An aspartate marks the spot where a loop turns into a helix on the OmpA-like domain-containing protein of Mycolicibacterium diernhoferi. That loop and helix form most of the site for the binder here, an antibody Fv. Every structure and binding outcome that follows is computed, not measured.

The target: MIAELVKELKACPQARVSITGHTDDTVADAAGIELSARQAKAVADAFIRQGVSADRVTSSGAGATEPIAGNDTEAGRAQNRRVEITVS

The starting heavy and light chains: VH: EVQLLESGGGVVQPGGSLRLSCAASGFTFSNYAMNWVRQAPGRGLEWVSAISANGGNTYYADSVKGRFTISRDNSKNTLYLQMNSLRAEDTAVYYCAKVNGEDGRYSTDGSFDYWGQGTLVTVSS VL: DIVMTQSPLSLPVTPGEPASISCRSSQSVLYVGGTSYLDWYLQKPGQSPQLLIYLASNRFSGVPDRFSGSGSGTDFTLKISRVEAEDVGVYYCMQFFLRPLTFGQGTRLEIK

Structure prediction before any mutation:
């Protein structure tokens, strides 16, 4: 998936990629922001290693603050444990 | 000087309800997350609940989930804990606790730099 | 839940002598970046808890330099280089890596 997005980014020099990490709500906030930021950074580094200019790649950690599913079931928590990649 | 003062404790029968308040002063209350921590008589500390600075995120220990509701009114510098369906095991001194400095502004839980003096809740038949 | 286990549970100390309190977590409270989400609190007789050490090794404002924290991952130590009478009370470690936040069972420090 990263290699496909890199091809698109190289074909469109003005496009940018934003990477946001997320945890479920079992990780406390301070740890969750650090963990998700490092996960997003690892993905960002993979884009840069494949030749995307660093100024076109941003990464951040949101911890548990942006859930997409309920945290009261394991199925919902699994959906929240994610890295989101947005090309714009 | 940071001050936190809990109130609303008392004696209640099992199944009853109480609402605790924590009045805050000496800091910009709306910038900091707040937590409730309790201590059963002669026992250790137990985390109960957390609320973010703006009130948008709340968390609960499993033992109180569904029965307790944490809230805050930033215009009144006051933290609340609504306690419903009280049980004997809820008997404790309840402390409000302020989340530490910079982490507390952006974190809902964490280090607790200031604690109130506590309010006693007794659940007995 | 992360279980925090303190030892000893009771610690009689002669004034002026050092004291050491151990705290172990049932799983790591260290993230890869080196931060350990572990605090130490003191509850003096008849008082509410007060923060002593945050993030394993940082002294909170106003805490005397005779207090120090060390350790990482699962094993943490609070040391008092020279115990004073005002240091009596119950010491708790707390992890805030995972919810629910959990405390150790407490170490009662007493002057003998």
């Amino acid at each position: 998936m990263i290699a496909e997005l890199v091809k698109e980014l190289k074909a469109c020099p003005q496009a940018r990629v934003s990477i946001t990490g997320h945890t479920d709500d079992t990780v406390a906030d301070a740890a969750g922001i650090e963990l998700s930021a490092r996960q997003a950074k690892a993905v960002a580094d993979a884009f840069i290693r494949q030749g995307v200019s660093a100024d076109r790649v941003t990464s951040s950690g949101a911890g548990a603050t942006e859930p997409i599913a309920g945290n009261d079931t394991e199925a919902g928590r699994a959906q929240n444990r994610r890295v989101e990649i947005t090309v714009s | 000087e940071v001050q936190l003062l809990e109130s609303g404790g008392g004696v209640v029968q099992p199944g009853g309800s109480l609402r605790l308040s924590c009045a805050a002063s000496g800091f910009t209350f709306s910038n900091y997350a707040m937590n409730w921590v309790r201590q059963a008589p002669g026992r250790g500390l137990e985390w109960v609940s957390a609320i973010s600075a703006n009130g948008g995120n709340t968390y609960y220990a499993d033992s109180v989930k569904g029965r307790f509701t944490i809230s805050r009114d930033n215009s009144k510098n006051t933290l609340y804990l609504q306690m419903n369906s009280l049980r004997a095991e809820d008997t404790a001194v309840y402390y409000c606790a302020k989340v530490n400095g910079e982490d507390g502004r952006y974190s809902t839980d964490g280090s607790f730099d200031y604690w109130g003096q506590g309010t006693l809740v007794t659940v007995s038949s | 839940d992360i279980v925090m286990t303190q030892s000893p549970l009771s610690l009689p100390v002669t004034p002026g002598e050092p004291a050491s309190i151990s705290c172990r977590s049932s799983q790591s409270v260290l993230y890869v970046g080196g931060t350990s989400y572990l605090d130490w609190y003191l509850q003096k007789p008849g008082q509410s808890p007060q923060l002593l050490i945050y993030l394993a090794s940082n002294r909170f404002s106003g805490v005397p330099d005779r207090f120090s924290g060390s350790g990482s991952g699962t094993d943490f130590t609070l040391k008092i280089s020279r115990v004073e009478a005002e240091d009596v009370g119950v010491y708790y470690c707390m992890q805030f890596f995972l919810r629910p936040l959990t405390f150790g069972q407490g170490t009662r420090l007493e002057i003998k």

Numbering runs sequentially along each chain, not by an antibody scheme. The aspartate is target Asp29, met by heavy Thr108 and Asp109 and by light Arg99. Each round alters the parent sequence, meaning the best design so far, and is judged against it.

The first round puts alanine in place of heavy Ser107, and the predicted call is no difference. Serine only grazes target Asp29 and Ala30, and alanine grazes Asp29 and Ile33, so the hydroxyl seems to contribute little. The parent stays.

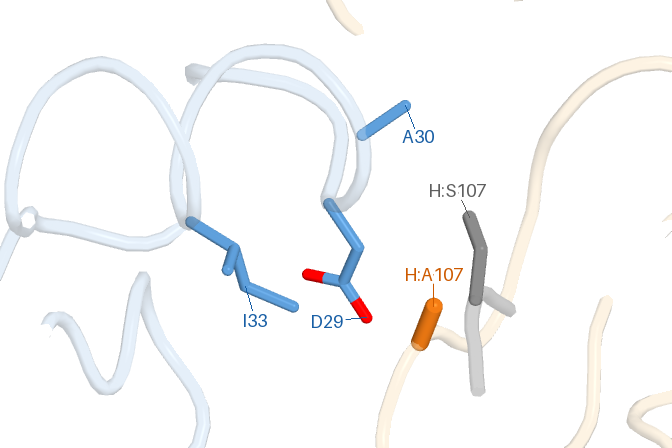
Alanine in place of heavy Ser107 near Asp29, Ala30 and Ile33, with the old side chain gray, the new one orange and target residues blue. These views use one predicted model apiece and draw its polar contacts as dashes; some don't hold up in repeat predictions, and the text doesn't count them.

For tyrosine in place of heavy Gly104, the model expects binding to fall. The glycine, in CDR-H3, has no steady contact to lose, and the variant has no reliable pose, so contacts leave the drop unexplained.

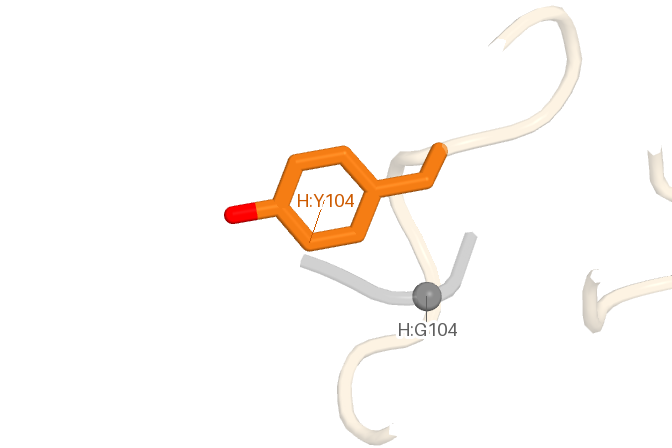
Tyrosine in place of heavy Gly104, overlaid on the parent's pose, with no target residue near enough to draw.

With aspartate in place of light Tyr37, the complex shows severely impaired predicted binding. The tyrosine lies against target Ala30 and Ala31 and hydrogen-bonds to Glu34. The variant cannot be placed with confidence, but aspartate would remove the ring and bring a negative charge toward that glutamate.

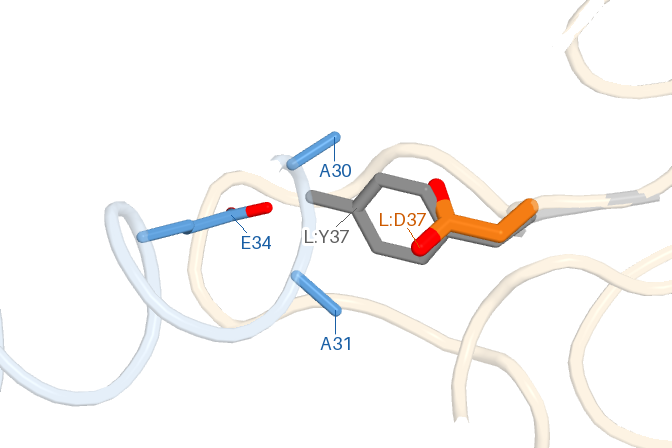
Aspartate in place of light Tyr37, overlaid on the parent's pose beside target Ala30, Ala31 and Glu34.

Following a change to isoleucine in place of light Phe96, the modelled complex is less stable. Phenylalanine rests on target Ala30, while the variant's pose is uncertain. A shorter, branched side chain may not reach so small a partner.

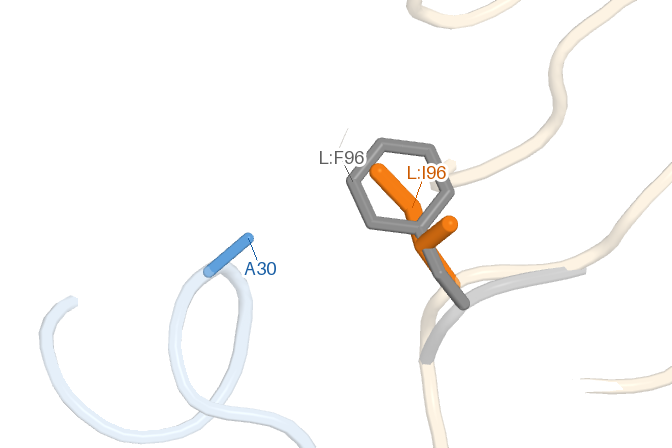
Isoleucine in place of light Phe96, beside target Ala30.

The variant with proline in place of light Arg99 is predicted to perform far worse than the parent. Arginine forms a salt bridge with target Asp29, touches Ala28, and hydrogen-bonds to the backbone of Asp25, Thr26 and Val27. No dependable pose emerges for proline, which has neither the charge nor a backbone NH to sustain that network.

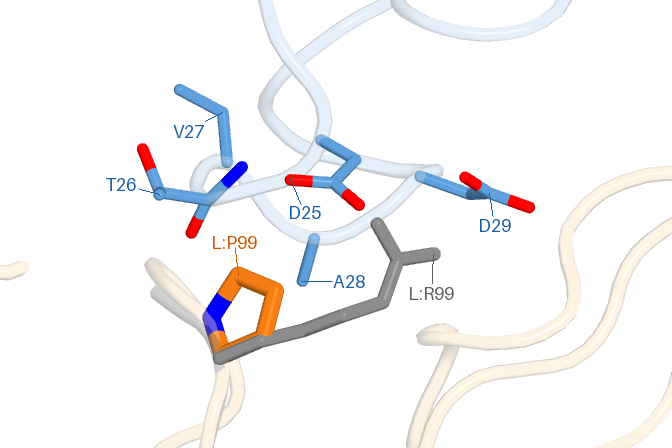
Proline in place of light Arg99, overlaid on the parent's pose along target Asp25 to Asp29.

Methionine in place of light Leu98 comes next, and the computed verdict is unfavorable. Leucine sits against target Val27 in CDR-L3. Methionine is also hydrophobic but yields no trustworthy pose, so greasiness alone seems insufficient.

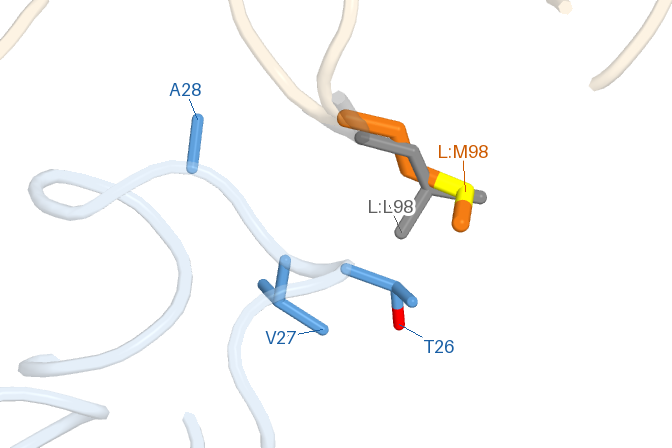
Methionine in place of light Leu98, near target Thr26, Val27 and Ala28.

For isoleucine in place of light Leu98, the predicted call is worse. Leucine's contact with target Val27 again gives way to an uncertain pose. The two side chains are isomers, which suggests that shape matters here.

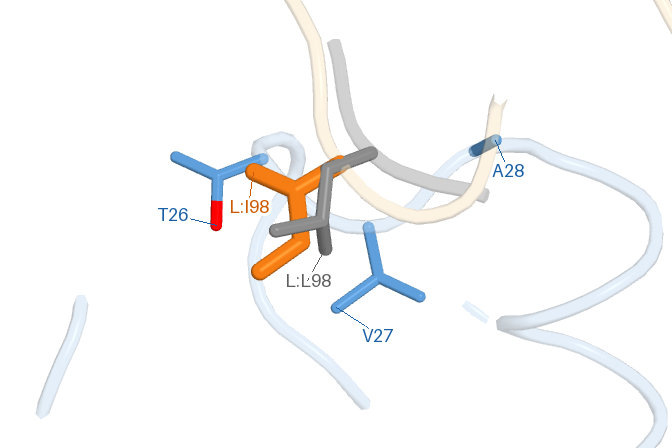
Isoleucine in place of light Leu98, near target Thr26, Val27 and Ala28.

With aspartate in place of light Tyr31, the model expects binding to weaken. This CDR-L1 tyrosine covers target Glu34, Leu35 and Arg38 and hydrogen-bonds to the Leu35 backbone. The variant's position is unresolved, but a short, charged group is probably poor cover for a leucine, even with an arginine nearby.

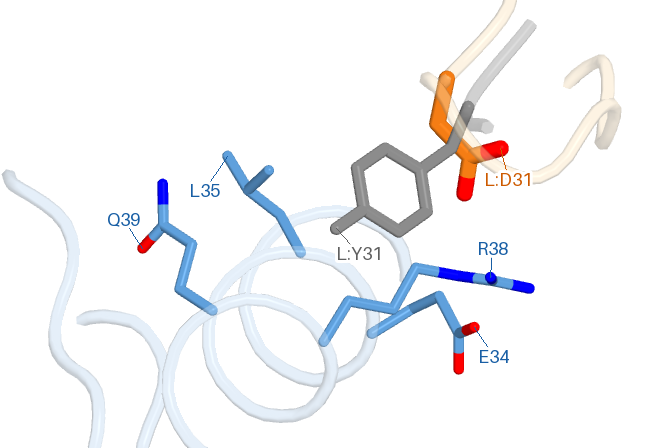
Aspartate in place of light Tyr31, near target Glu34, Leu35, Arg38 and Gln39.

After two changes together, methionine in place of heavy Tyr59 and lysine in place of light Arg99, predicted binding is impaired. Tyrosine leans on target Asp25 and arginine holds the loop beside it, while the variant has no clear pose. Lysine keeps the charge with fewer hydrogen-bond donors, but neither change can be singled out as the cause.

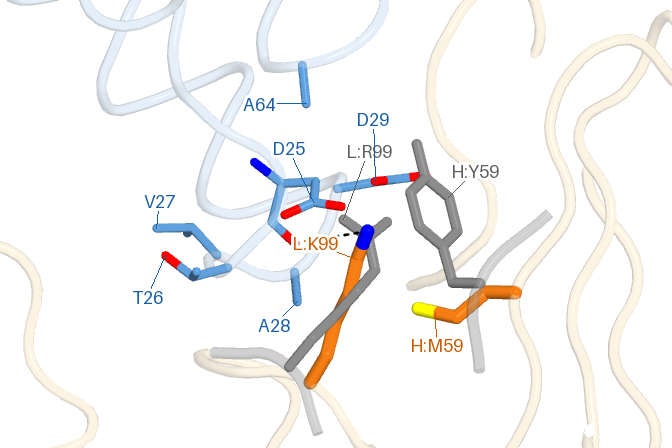
Methionine in place of heavy Tyr59 and lysine in place of light Arg99, with target Asp25 to Asp29 and Ala64.

With tryptophan in place of light Leu98, the modelled complex is more stable. Like leucine, it presses on target Val27, and its broad ring may cover the valine better than the aliphatic side chains do. The gain comes even though light Tyr31 loses its packing on target Leu35 and light Tyr37 its hydrogen bond to Glu34. This variant becomes the parent.

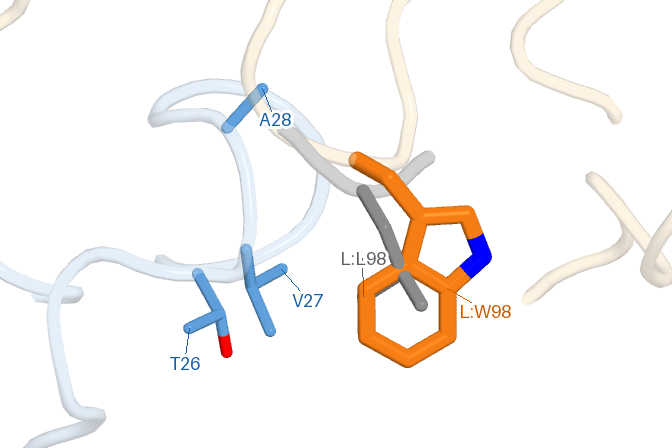
Tryptophan in place of light Leu98, near target Thr26, Val27 and Ala28.

The variant with leucine in place of light Tyr31 is predicted to outperform the parent. In that parent, the tyrosine no longer holds any steady contact. Leucine nestles against target Glu34, Leu35 and Arg38, and light Val32 gains a backbone hydrogen bond to Arg38. A compact nonpolar group seems to suit Leu35 and the hydrocarbon stems of its charged neighbors. The change is carried forward.

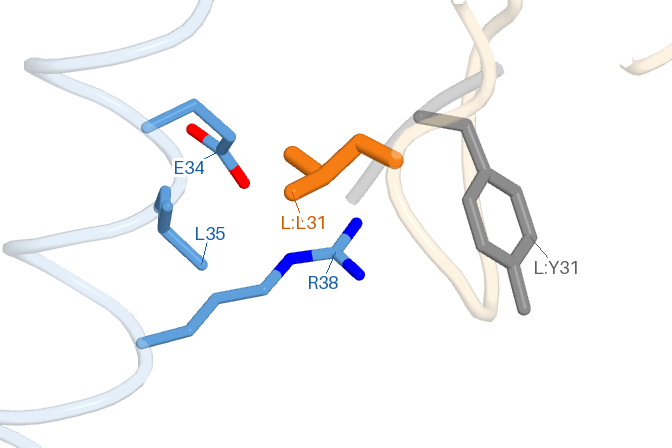
Leucine in place of light Tyr31, beside target Glu34, Leu35 and Arg38.

Isoleucine in place of light Tyr37 draws a strongly unfavorable prediction. Tyrosine still covers target Ala30 and Ala31, whereas isoleucine gives no settled pose. Since an acidic and a nonpolar replacement both fare badly, the ring's reach and flat face probably matter.

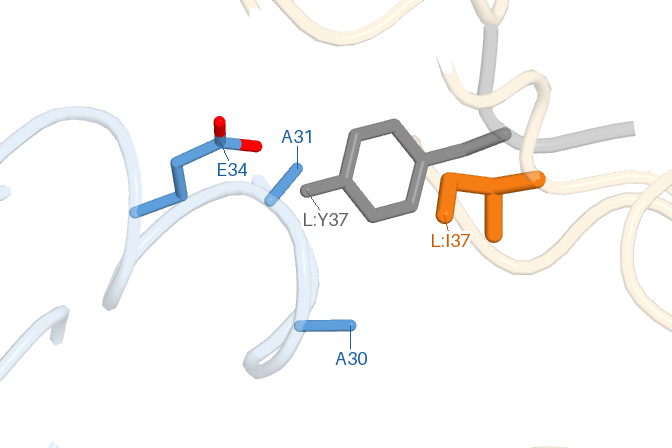
Isoleucine in place of light Tyr37, near target Ala30, Ala31 and Glu34.

For tyrosine in place of heavy Asp109, the computed call is much worse. The aspartate looks awkward so close to the like charge of target Asp29, yet it touches Ala28 and Asp29 and hydrogen-bonds to the backbone of Asp29 and Ala30. Exposed NH groups at the start of a helix welcome a small carboxylate. Tyrosine, left without a reliable pose, probably cannot imitate it.

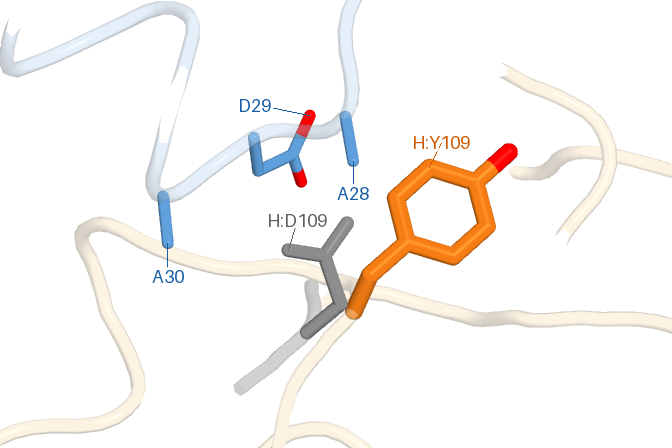
Tyrosine in place of heavy Asp109, near target Ala28, Asp29 and Ala30.

For tyrosine in place of heavy Gly104 together with alanine in place of heavy Ser107, the model expects binding to rise. Tyrosine now lies against target Ile33, where glycine had no steady contact. Alanine, like serine, only skims the surface, now at Asp29, Ile33 and Thr65. Neither change helped alone in the starting design, so the gain may depend on their pairing, on the altered light chain, or on both. The pair joins the parent.

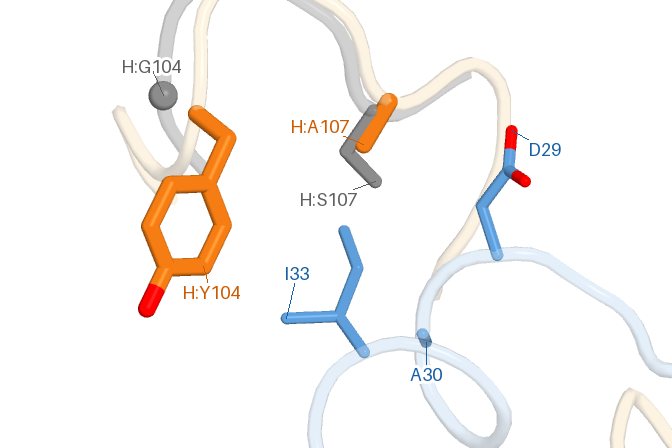
Tyrosine in place of heavy Gly104 and alanine in place of heavy Ser107, near target Asp29, Ala30 and Ile33.

With leucine in place of heavy Asp109, predicted binding is badly impaired, and the pose is uncertain. Leucine is closer to aspartate in size but cannot hydrogen-bond to the backbone of target Asp29 and Ala30. Those bonds appear to be worth more than relief from the charge repulsion.

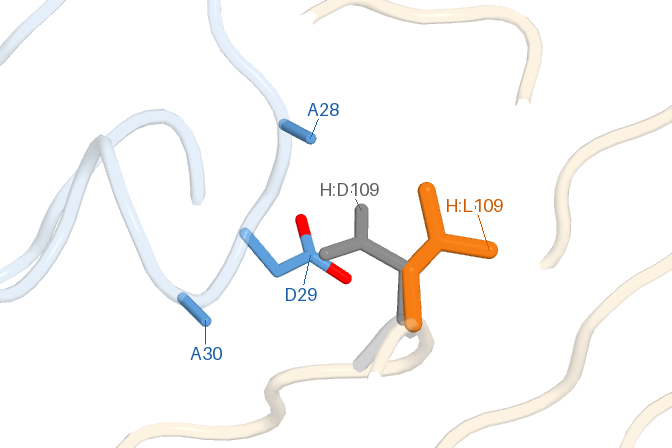
Leucine in place of heavy Asp109, near target Ala28, Asp29 and Ala30.

Following a change to tryptophan in place of light Leu31, the modelled complex is far less stable. Of leucine's three target partners, tryptophan keeps Leu35 and loses Glu34 and Arg38. Light Thr35 gains a hydrogen bond to target Glu34, but light Phe97 slips off Val27. The ring may be too bulky to seat without shifting the neighboring loops.

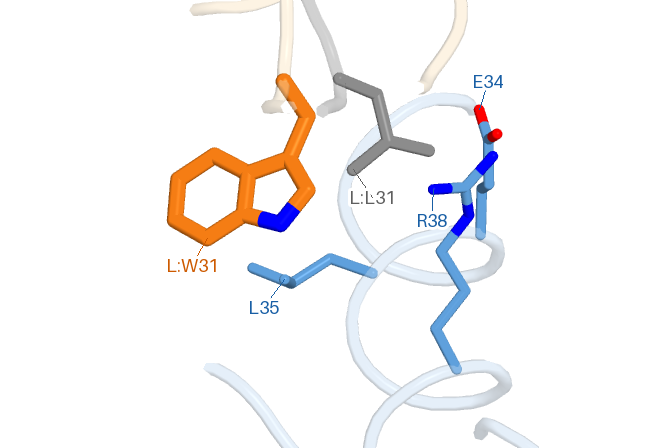
Tryptophan in place of light Leu31, near target Glu34, Leu35 and Arg38.

The variant with methionine in place of light Leu31 is predicted to perform on par with the parent. It keeps target Glu34, Leu35 and Arg38 and adds Ala31, while light Arg99 picks up contact with Ala28. Meanwhile heavy Tyr104 leaves target Ile33, and light Gly33 loses its backbone hydrogen bond to Arg38. Gains and losses seem to cancel, and leucine stays.

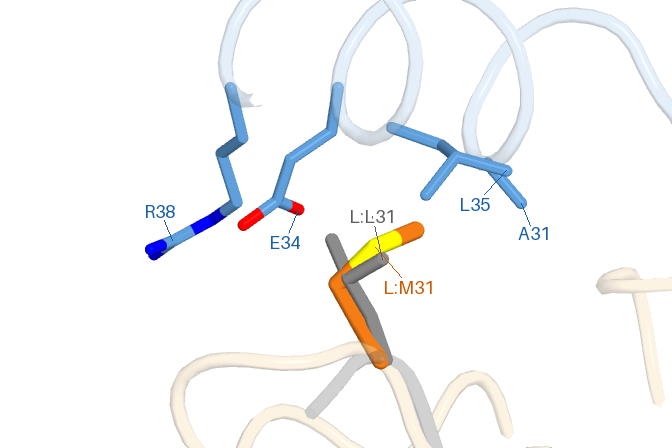
Methionine in place of light Leu31, beside target Ala31, Glu34, Leu35 and Arg38.

The best design overall carries heavy Tyr104 and Ala107 with light Leu31 and Trp98. It is predicted to bind far better than the starting design, through a confidently modelled interface.

Its sequence: VH: EVQLLESGGGVVQPGGSLRLSCAASGFTFSNYAMNWVRQAPGRGLEWVSAISANGGNTYYADSVKGRFTISRDNSKNTLYLQMNSLRAEDTAVYYCAKVNGEDYRYATDGSFDYWGQGTLVTVSS VL: DIVMTQSPLSLPVTPGEPASISCRSSQSVLLVGGTSYLDWYLQKPGQSPQLLIYLASNRFSGVPDRFSGSGSGTDFTLKISRVEAEDVGVYYCMQFFWRPLTFGQGTRLEIK

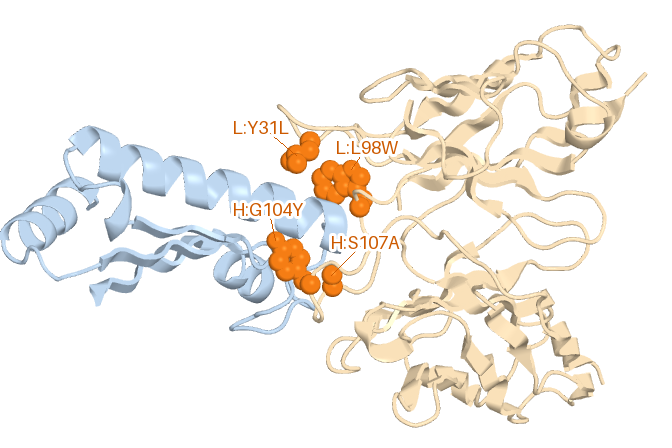
The whole final complex, target pale blue and binder pale orange, with side chains that differ from the start as orange spheres.

Around target Asp29, the predictions favor precise polar partners: arginine at light 99 for the salt bridge and the loop backbone, and aspartate at heavy 109 for the start of the helix. Heavy Thr108 and light Phe97 add hydrogen bonds, though neither was varied.

On the nonpolar patches, they favor aromatic rings, with light Trp98 on target Val27, light Phe96 on Ala30, and light Tyr37 over Ala30 and Ala31 with its hydrogen bond to Glu34. Heavy Tyr104 on target Ile33 is favored only in the setting of the other three changes. Against target Glu34, Leu35 and Arg38, light 31 does best with a medium-sized nonpolar side chain, leucine or methionine.

The predictions argue against aspartate or tryptophan at light 31, proline at light 99, smaller substitutes for the rings at light 37 and 96, and methionine or isoleucine at light 98. They also argue against trading heavy Asp109 for a hydrophobic residue just because a like charge sits nearby.